A tryptophan on the face of a β-sheet marks the binding site on the target, a bacterial Pleckstrin homology domain-containing protein from Veillonella.

Target sequence: MLNYVESGTKKELYSHVLFDEAICFEFNAPRDVLVVTDKKIIAIDVQGLTGKKKEVLVIPFSKITAFSTETAGTFDFDLEVKIWASGIGLVEFTFLKGVKNFTELTKHLAKHIV

Starting minibinder, 74 residues: RYLLIVEFPDGSPLAFVVNDSKVEKMSKEEKVKLAISMLKSLSKGKSKKENEKFIKKIKKAYKEGKIGLVIIKN

Modelled complex:
């Protein structure tokens, strides 16, 4: 499950897909990195026994057709962000309950997708 | 571009990108029908079950008079 970290913490994993843009949020889990910039979402899934397999998904804000976020008490311990994107479909991100900047992430998506 | 935001009773948002300016003039019922229609159009593969859950949630909240509908214009 994703937790908030200082932007740039695992930049070596995503610096090759940054192009003239600001890193606004970074979240990490043991095998996952989620980065949100002023232009796009970068999701990295580190796989394999040695961690040498990496899958990088880039979702430009212009490709997002819908999103949902968890903002208030549910029965679940986790918070979720769901992104519907053209050509990709539904992508889901799970966060630790009480993760820092979750509300700010929601505002960021609403601001930059419109 | 516009966002059509469905606010559920628990405060959680579901937001859709809408390019048609007619959304500004839509009634509550028309906005709800649009949201449901957009979820159906996005229902492919693994998203079908999840989108059906949202459709049921929208219909329940609308029937109970507890649905929020917000338009954001850029």
């Amino acid at each position: 499950m994703l937790n908030y970290v200082e932007s740039g913490t695992k930049k070596e994993l995503y610096s090759h897909v940054l192009f003239d843009e600001a890193i606004c949020f970074e979240f990490n889990a043991p095998r996952d990195v989620l980065v949100v910039t002023d232009k796009k979402i970068i999701a990295i899934d580190v796989q394999g026994l040695t961690g040498k397999k990496k899958e990088v998904l880039v979702i430009p804000f212009s490709k997002i057709t819908a999103f949902s976020t968890e903002t208030a008490g549910t029965f679940d311990f986790d918070l979720e962000v769901k992104i519907w994107a053209s050509g990709i479909g539904l992508v889901e991100f799970t966060f630790l309950k009480g993760v820092k900047n979750f509300t700010e992430l929601t505002k960021h998506l609403a601001k930059h997708i419109v | 571009r516009y966002l059509l935001i469905v606010e559920f009773p628990d405060g959680s948002p579901l937001a859709f990108v809408v390019n048609d300016s007619k959304v500004e003039k839509m009634s509550k019922e028309e906005k709800v029908k649009l949201a449901i229609s957009m979820l159906k159009s996005l229902s492919k593969g693994k998203s079908k079950k999840e989108n059906e859950k949202f459709i049921k949630k929208i219909k329940k909240a609308y029937k109970e008079g507890k649905i929020g509908l917000v338009i954001i214009k850029n």

All structures and effects on binding described here are computed predictions, not laboratory measurements.

The binder's second strand pairs with the target's sheet, with Pro13, Ala15 and Val17 forming backbone hydrogen bonds to target Thr69, Phe67 and Thr65, respectively. Binder Leu14, Leu42, Asn51 and Phe54 surround the target's tryptophan, Trp84, while binder Leu3 and Asn74 meet the target's C-terminal end. Each variant adds binder mutations to the running best, initially the starting design, and they are carried forward only if it scores higher.

The first variant changes serine 27 to asparagine, glutamate 29 to lysine and serine 47 to asparagine, and it scores far below the start. Positions 27 and 29 make no lasting target contact in either form. In the third helix, Ser47 rests against target Leu90, which Asn47 only grazes, and binder Asn51 loses its packing against target Trp84. The longer side chain may unsettle this helix.

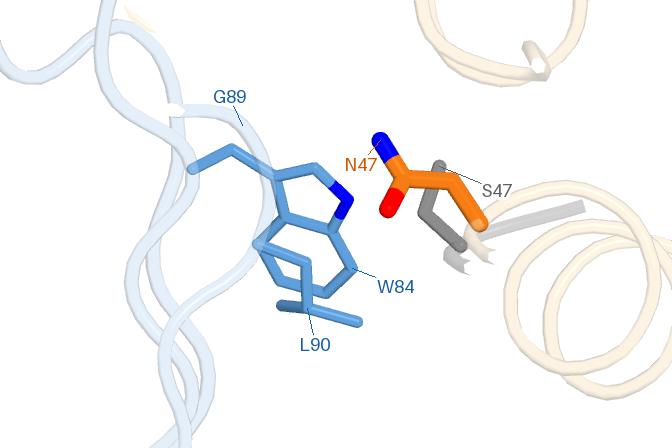
Serine 47 to asparagine, with the old side chain gray, the new one orange, and target Trp84, Gly89 and Leu90 blue. These views use one predicted model apiece and draw its polar contacts as dashes; some don't hold up in repeat predictions, and the text doesn't count them.

Phenylalanine 16 to valine with asparagine 74 to tyrosine is expected to hurt greatly. The original residues, on the second and third strands, touch target Ala66 and Val114, respectively. The variant cannot be placed reliably on the target, so its new contacts are unknown, although losing the phenyl ring could leave a gap.

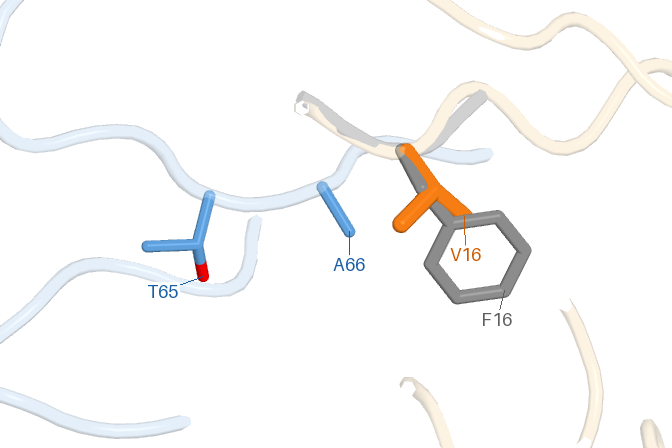
Phenylalanine 16 to valine, beside target Thr65 and Ala66.

With phenylalanine 54 to leucine, isoleucine 72 to glutamate and asparagine 74 to leucine, predicted affinity decreases sharply. No dependable complex emerges. Leucine may not fill the space Phe54 occupies against target Ser68, Lys82 and Trp84, and Glu72 introduces a charge where isoleucine brushes the target's nonpolar Val114.

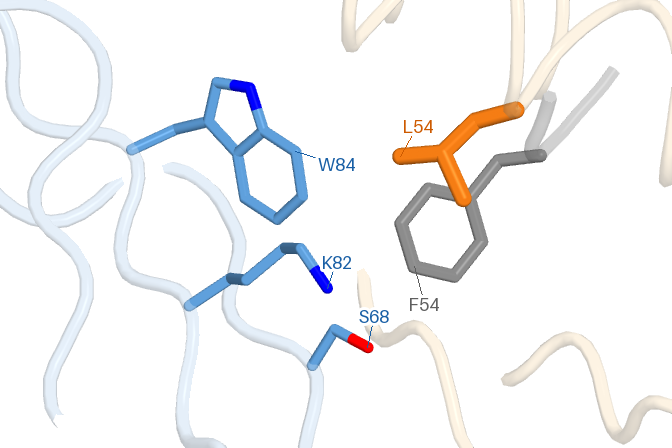
Phenylalanine 54 to leucine, with target Ser68, Lys82 and Trp84.

A variant combining leucine 3 to tyrosine and phenylalanine 16 to tyrosine scores far below the running best. Leu3, on the first strand, lies against target Ala110 and Val114, and Phe16 against target Ala66. These small nonpolar partners may have little room for tyrosine, though the variant's placement is uncertain.

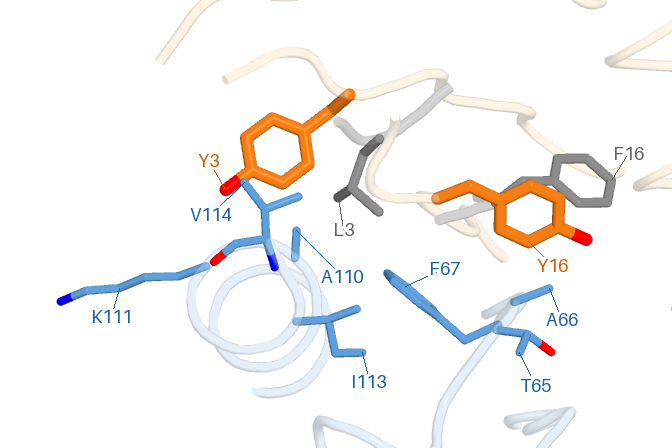
Leucine 3 to tyrosine and phenylalanine 16 to tyrosine, overlaid on the earlier design's pose near target Ala66, Ala110 and Val114.

Serine 12 to threonine and alanine 15 to lysine together bring a large decrease in predicted affinity. Ser12 only skims the target, whereas Ala15 sits against the ring of target Phe67. A long, charged side chain plausibly suits that spot poorly, and the binder finds no convincing position.

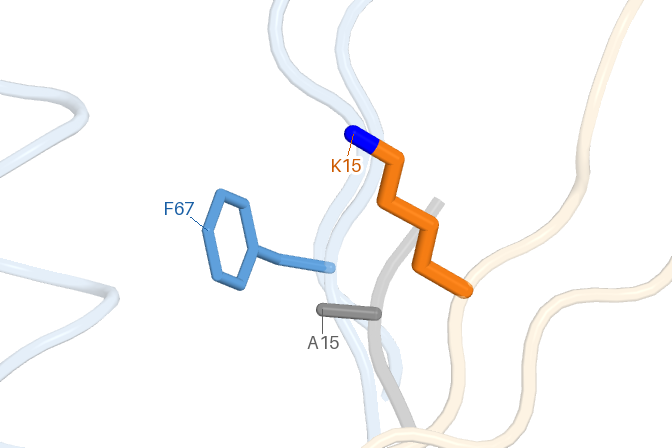
Alanine 15 to lysine, beside target Phe67.

Changing leucine 3 to methionine and asparagine 74 to isoleucine is expected to hurt severely. Both original residues touch target Val114, and the new complex is unresolved. Both replacements are hydrophobic, like that valine, so the contacts offer no clear explanation.

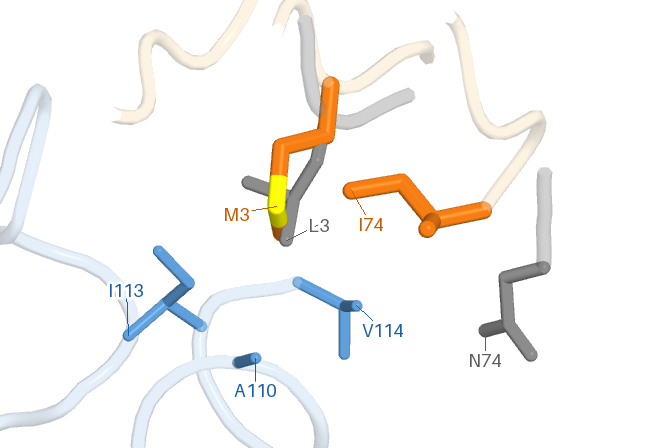
Leucine 3 to methionine and asparagine 74 to isoleucine, with target Ala110, Ile113 and Val114.

Valine 17 to isoleucine plus lysine 46 to arginine scores far below the running best. Ile17 keeps the backbone bond to target Thr65 and also reaches target Ile113, while loop position 46 loses a faint contact with target Leu90. These modest changes do not account for the drop.

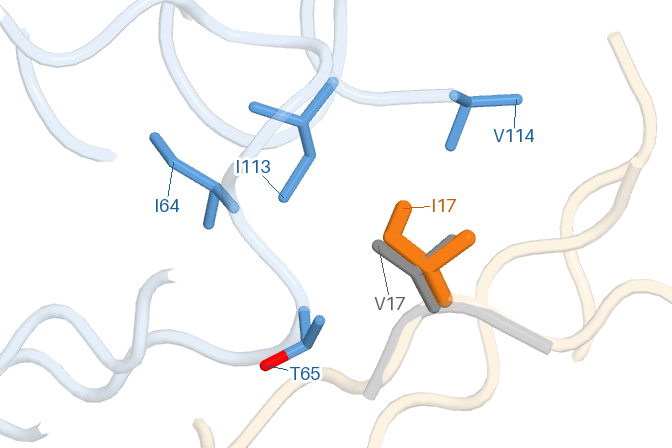
Valine 17 to isoleucine, among target Ile64, Thr65, Ile113 and Val114.

With proline 13 to serine and alanine 15 to valine, predicted affinity increases, and this variant becomes the running best. Both positions keep their backbone pairing, and Ser13 adds a hydrogen bond to target Thr69, although binder Phe54 loses contact with target Lys82. Valine favors strands and may cover target Phe67 better than alanine, while removing proline may relax the strand. Either mutation could be responsible.

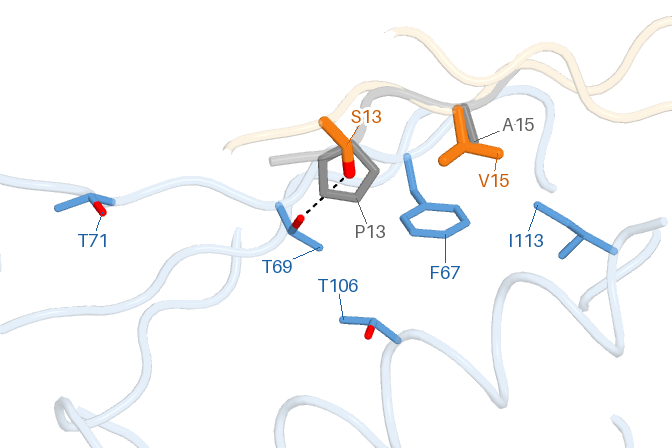
Proline 13 to serine and alanine 15 to valine, near target Phe67, Thr69 and Ile113.

Valine 17 to tryptophan, paired with phenylalanine 54 to tyrosine, is expected to hurt greatly. In the running best, Val17 fits against target Thr65 and Ile113, and Phe54 against target Ser68 and Trp84. The added bulk may crowd either site, but no trustworthy arrangement is available to confirm this.

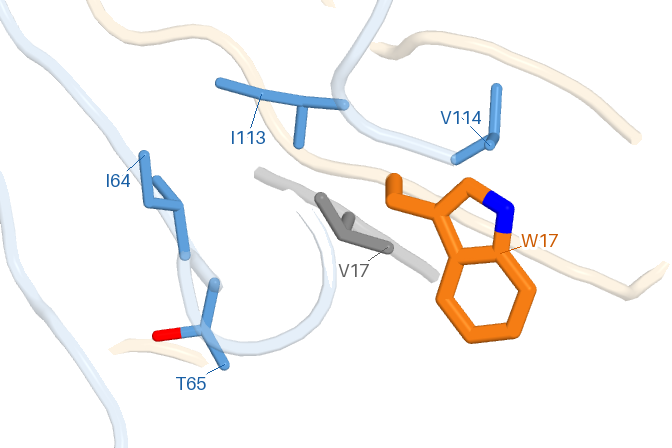
Valine 17 to tryptophan, with target Ile64, Thr65, Ile113 and Val114.

After valine 15 to tryptophan and asparagine 74 to methionine, predicted affinity decreases steeply. Trp15 stays on target Phe67 and extends to target Ala110, and Met74 still meets target Val114. Binder Phe54 regains target Lys82, but binder Leu3 loses a contact with target Ile113, suggesting that the large indole disturbs its neighbors.

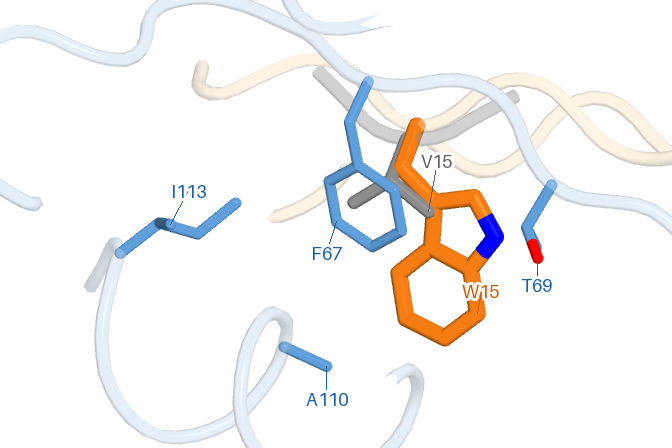
Valine 15 to tryptophan, with target Phe67, Thr69, Ala110 and Ile113.

The combination of valine 15 to glutamine, leucine 42 to methionine and asparagine 74 to phenylalanine scores far below the running best. The replaced residues touch target Phe67, Trp84 and Val114, respectively, and the variant has no well-defined binding mode. A polar amide at the nonpolar site of position 15 is one possible cause.

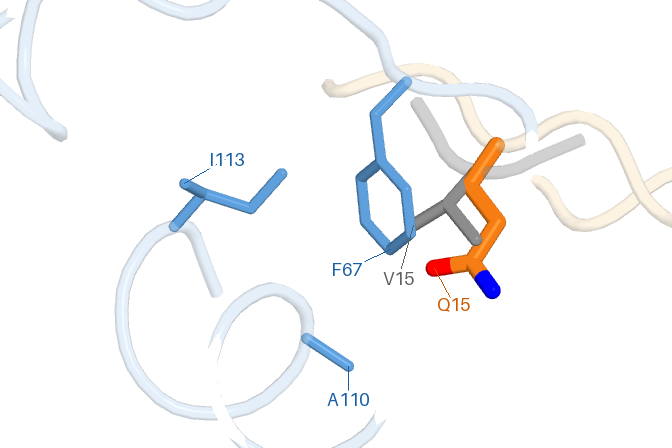
Valine 15 to glutamine, near target Phe67, Ala110 and Ile113.

Leucine 3 to aspartate, leucine 14 to isoleucine and leucine 42 to alanine are jointly expected to hurt severely. The binder no longer docks convincingly. Aspartate likely clashes with the nonpolar character of target Ala110, Ile113 and Val114, while the other mutations reshape or shorten side chains that cradle target Trp84.

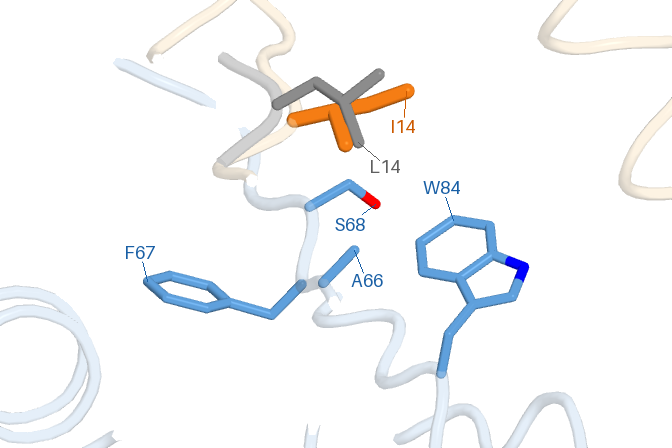
Leucine 14 to isoleucine, with target Ala66, Phe67, Ser68 and Trp84.

Methionine 38 to arginine with glutamate 50 to threonine is expected to help, and both mutations are carried forward. In the second helix, Met38 has no stable target contact, whereas Arg38 hydrogen-bonds to the backbone of target Thr65. Thr50 gives up a salt bridge to target Lys82 but still touches that residue and target Leu90, and it removes a negative charge near target Glu70. The new bond, reduced repulsion or both may explain the gain.

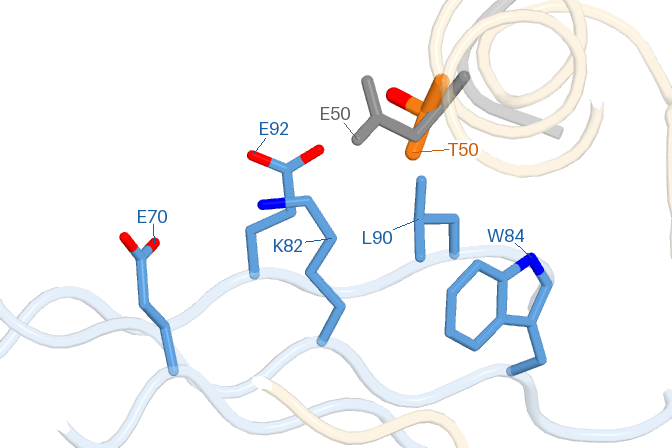
Glutamate 50 to threonine, with target Glu70, Lys82, Trp84, Leu90 and Glu92.

For leucine 3 to lysine, serine 13 to asparagine and valine 17 to phenylalanine, predicted affinity decreases greatly. Lys3 trades leucine's hydrophobic contacts for a hydrogen bond to the backbone of target Ala110, and binder Arg1 loses its bond to the backbone of target Ile113. Asn13 preserves strand pairing and Phe17 spreads onto target Ala66 and Phe67, apparently without compensating.

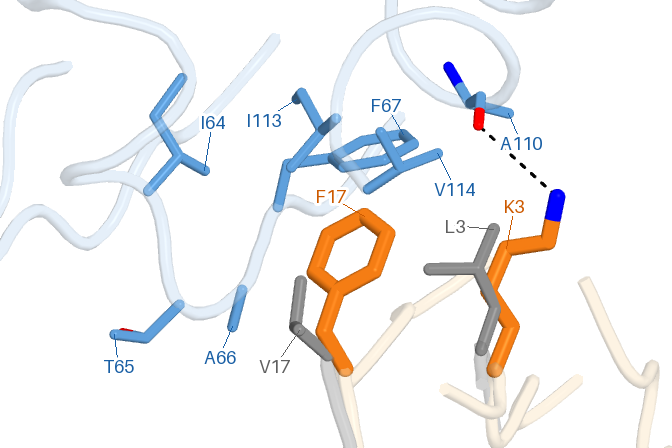
Valine 17 to phenylalanine and leucine 3 to lysine, near target Thr65, Phe67, Ala110 and Ile113.

A variant carrying serine 13 to asparagine, lysine 22 to arginine and lysine 53 to arginine scores above the running best and replaces it. Asn13 keeps the backbone bond to target Thr69, and position 22 remains without a steady partner. Unlike the lysine, Arg53 in the third helix forms a salt bridge with target Glu70, which may outweigh its proximity to target Lys82. Binder Phe54 also meets that glutamate, and binder Asp10 gains a backbone hydrogen bond to target Thr71. No single mutation can be credited.

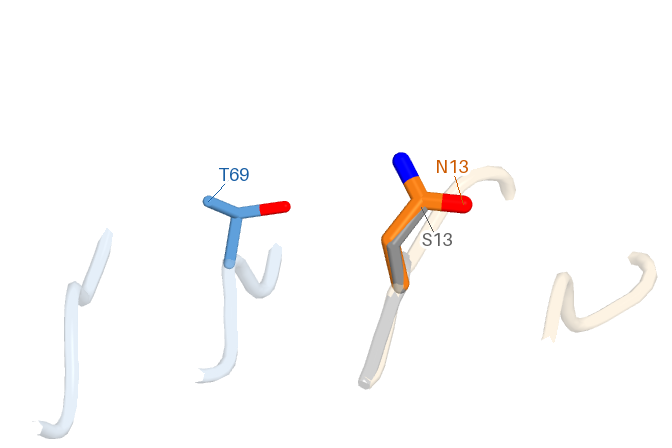
Serine 13 to asparagine, beside target Thr69.

Arginine 1 to leucine and leucine 14 to glutamine are together expected to hurt greatly. Arg1 bonds to the backbone of target Ile113, which a leucine side chain cannot do, and Leu14 offers target Ser68 and Trp84 a nonpolar surface. Either loss could explain why the variant's position becomes uncertain.

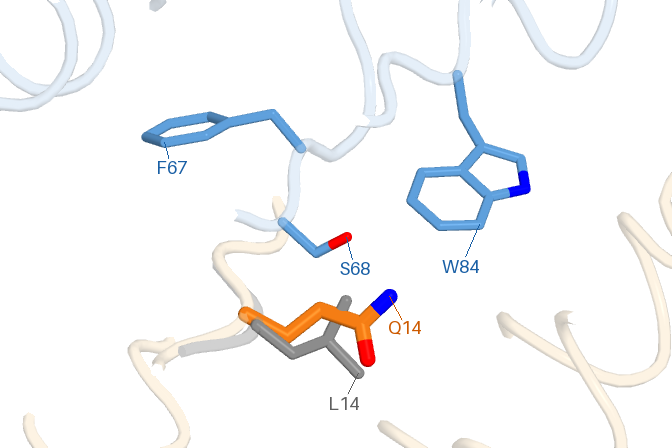
Leucine 14 to glutamine, with target Phe67, Ser68 and Trp84.

With valine 15 to glycine and threonine 50 to valine, predicted affinity decreases. Val50 keeps threonine's contacts, while Gly15 retains the backbone bond but has no side chain to cover target Phe67. Binder Leu3 now touches that ring, and both it and binder Val17 lose target Ile113. This rearrangement points tentatively to position 15.

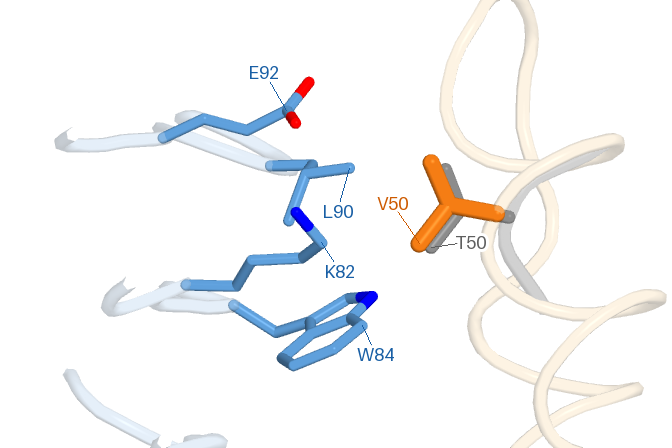
Threonine 50 to valine, with target Lys82, Trp84, Leu90 and Glu92.

Leucine 14 to tryptophan plus leucine 42 to phenylalanine scores far below the running best. Both leucines lie against target Trp84, and two larger aromatic groups may overfill that space, though the resulting complex is too uncertain to inspect.

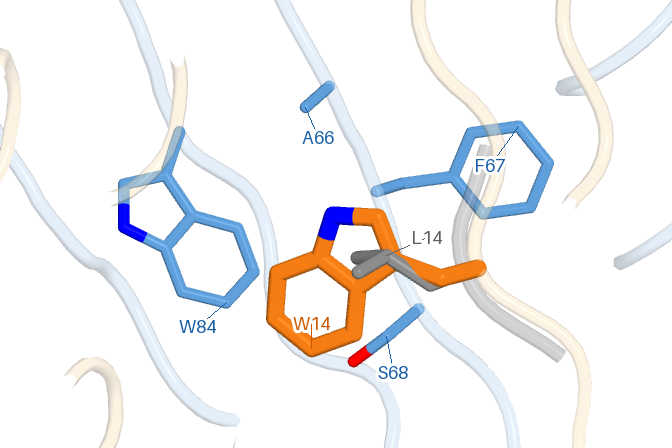
Leucine 14 to tryptophan, with target Ala66, Phe67, Ser68 and Trp84.

The overall best design carries Asn13, Val15, Arg22, Arg38, Thr50 and Arg53. It scores far above the start, and its interface is predicted with confidence.

Final sequence: RYLLIVEFPDGSNLVFVVNDSRVEKMSKEEKVKLAISRLKSLSKGKSKKTNERFIKKIKKAYKEGKIGLVIIKN

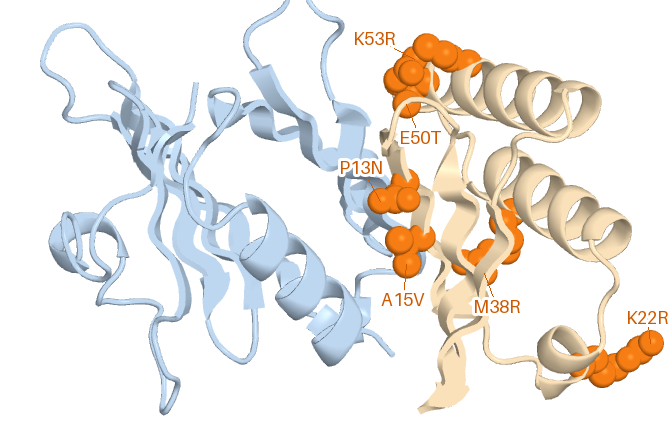
The final complex, with the target pale blue, the binder pale orange and side chains that differ from the start as orange spheres.

For this target, the predictions favor a binder strand whose positions 13, 15 and 17 pair with target Thr69, Phe67 and Thr65. Serine or asparagine suits position 13, compact valines suit 15 and 17, and Phe16 covers target Ala66. Around target Trp84, the favored binder retains Leu14, Leu42, Asn51 and Phe54, and at the target's C-terminal end it retains Arg1, Leu3 and Asn74. On the binder's helices, the predictions favor arginine at 38 to reach the target backbone, neutral threonine at 50, and arginine at 53 facing target Glu70.

The predictions disfavor variants with glycine, bulky or polar residues at binder position 15, larger residues at 17, charge at 3, or reshaped side chains around target Trp84. Extra contacts alone do not ensure higher predicted affinity. Because every variant combines mutations, these preferences for individual positions remain inferences.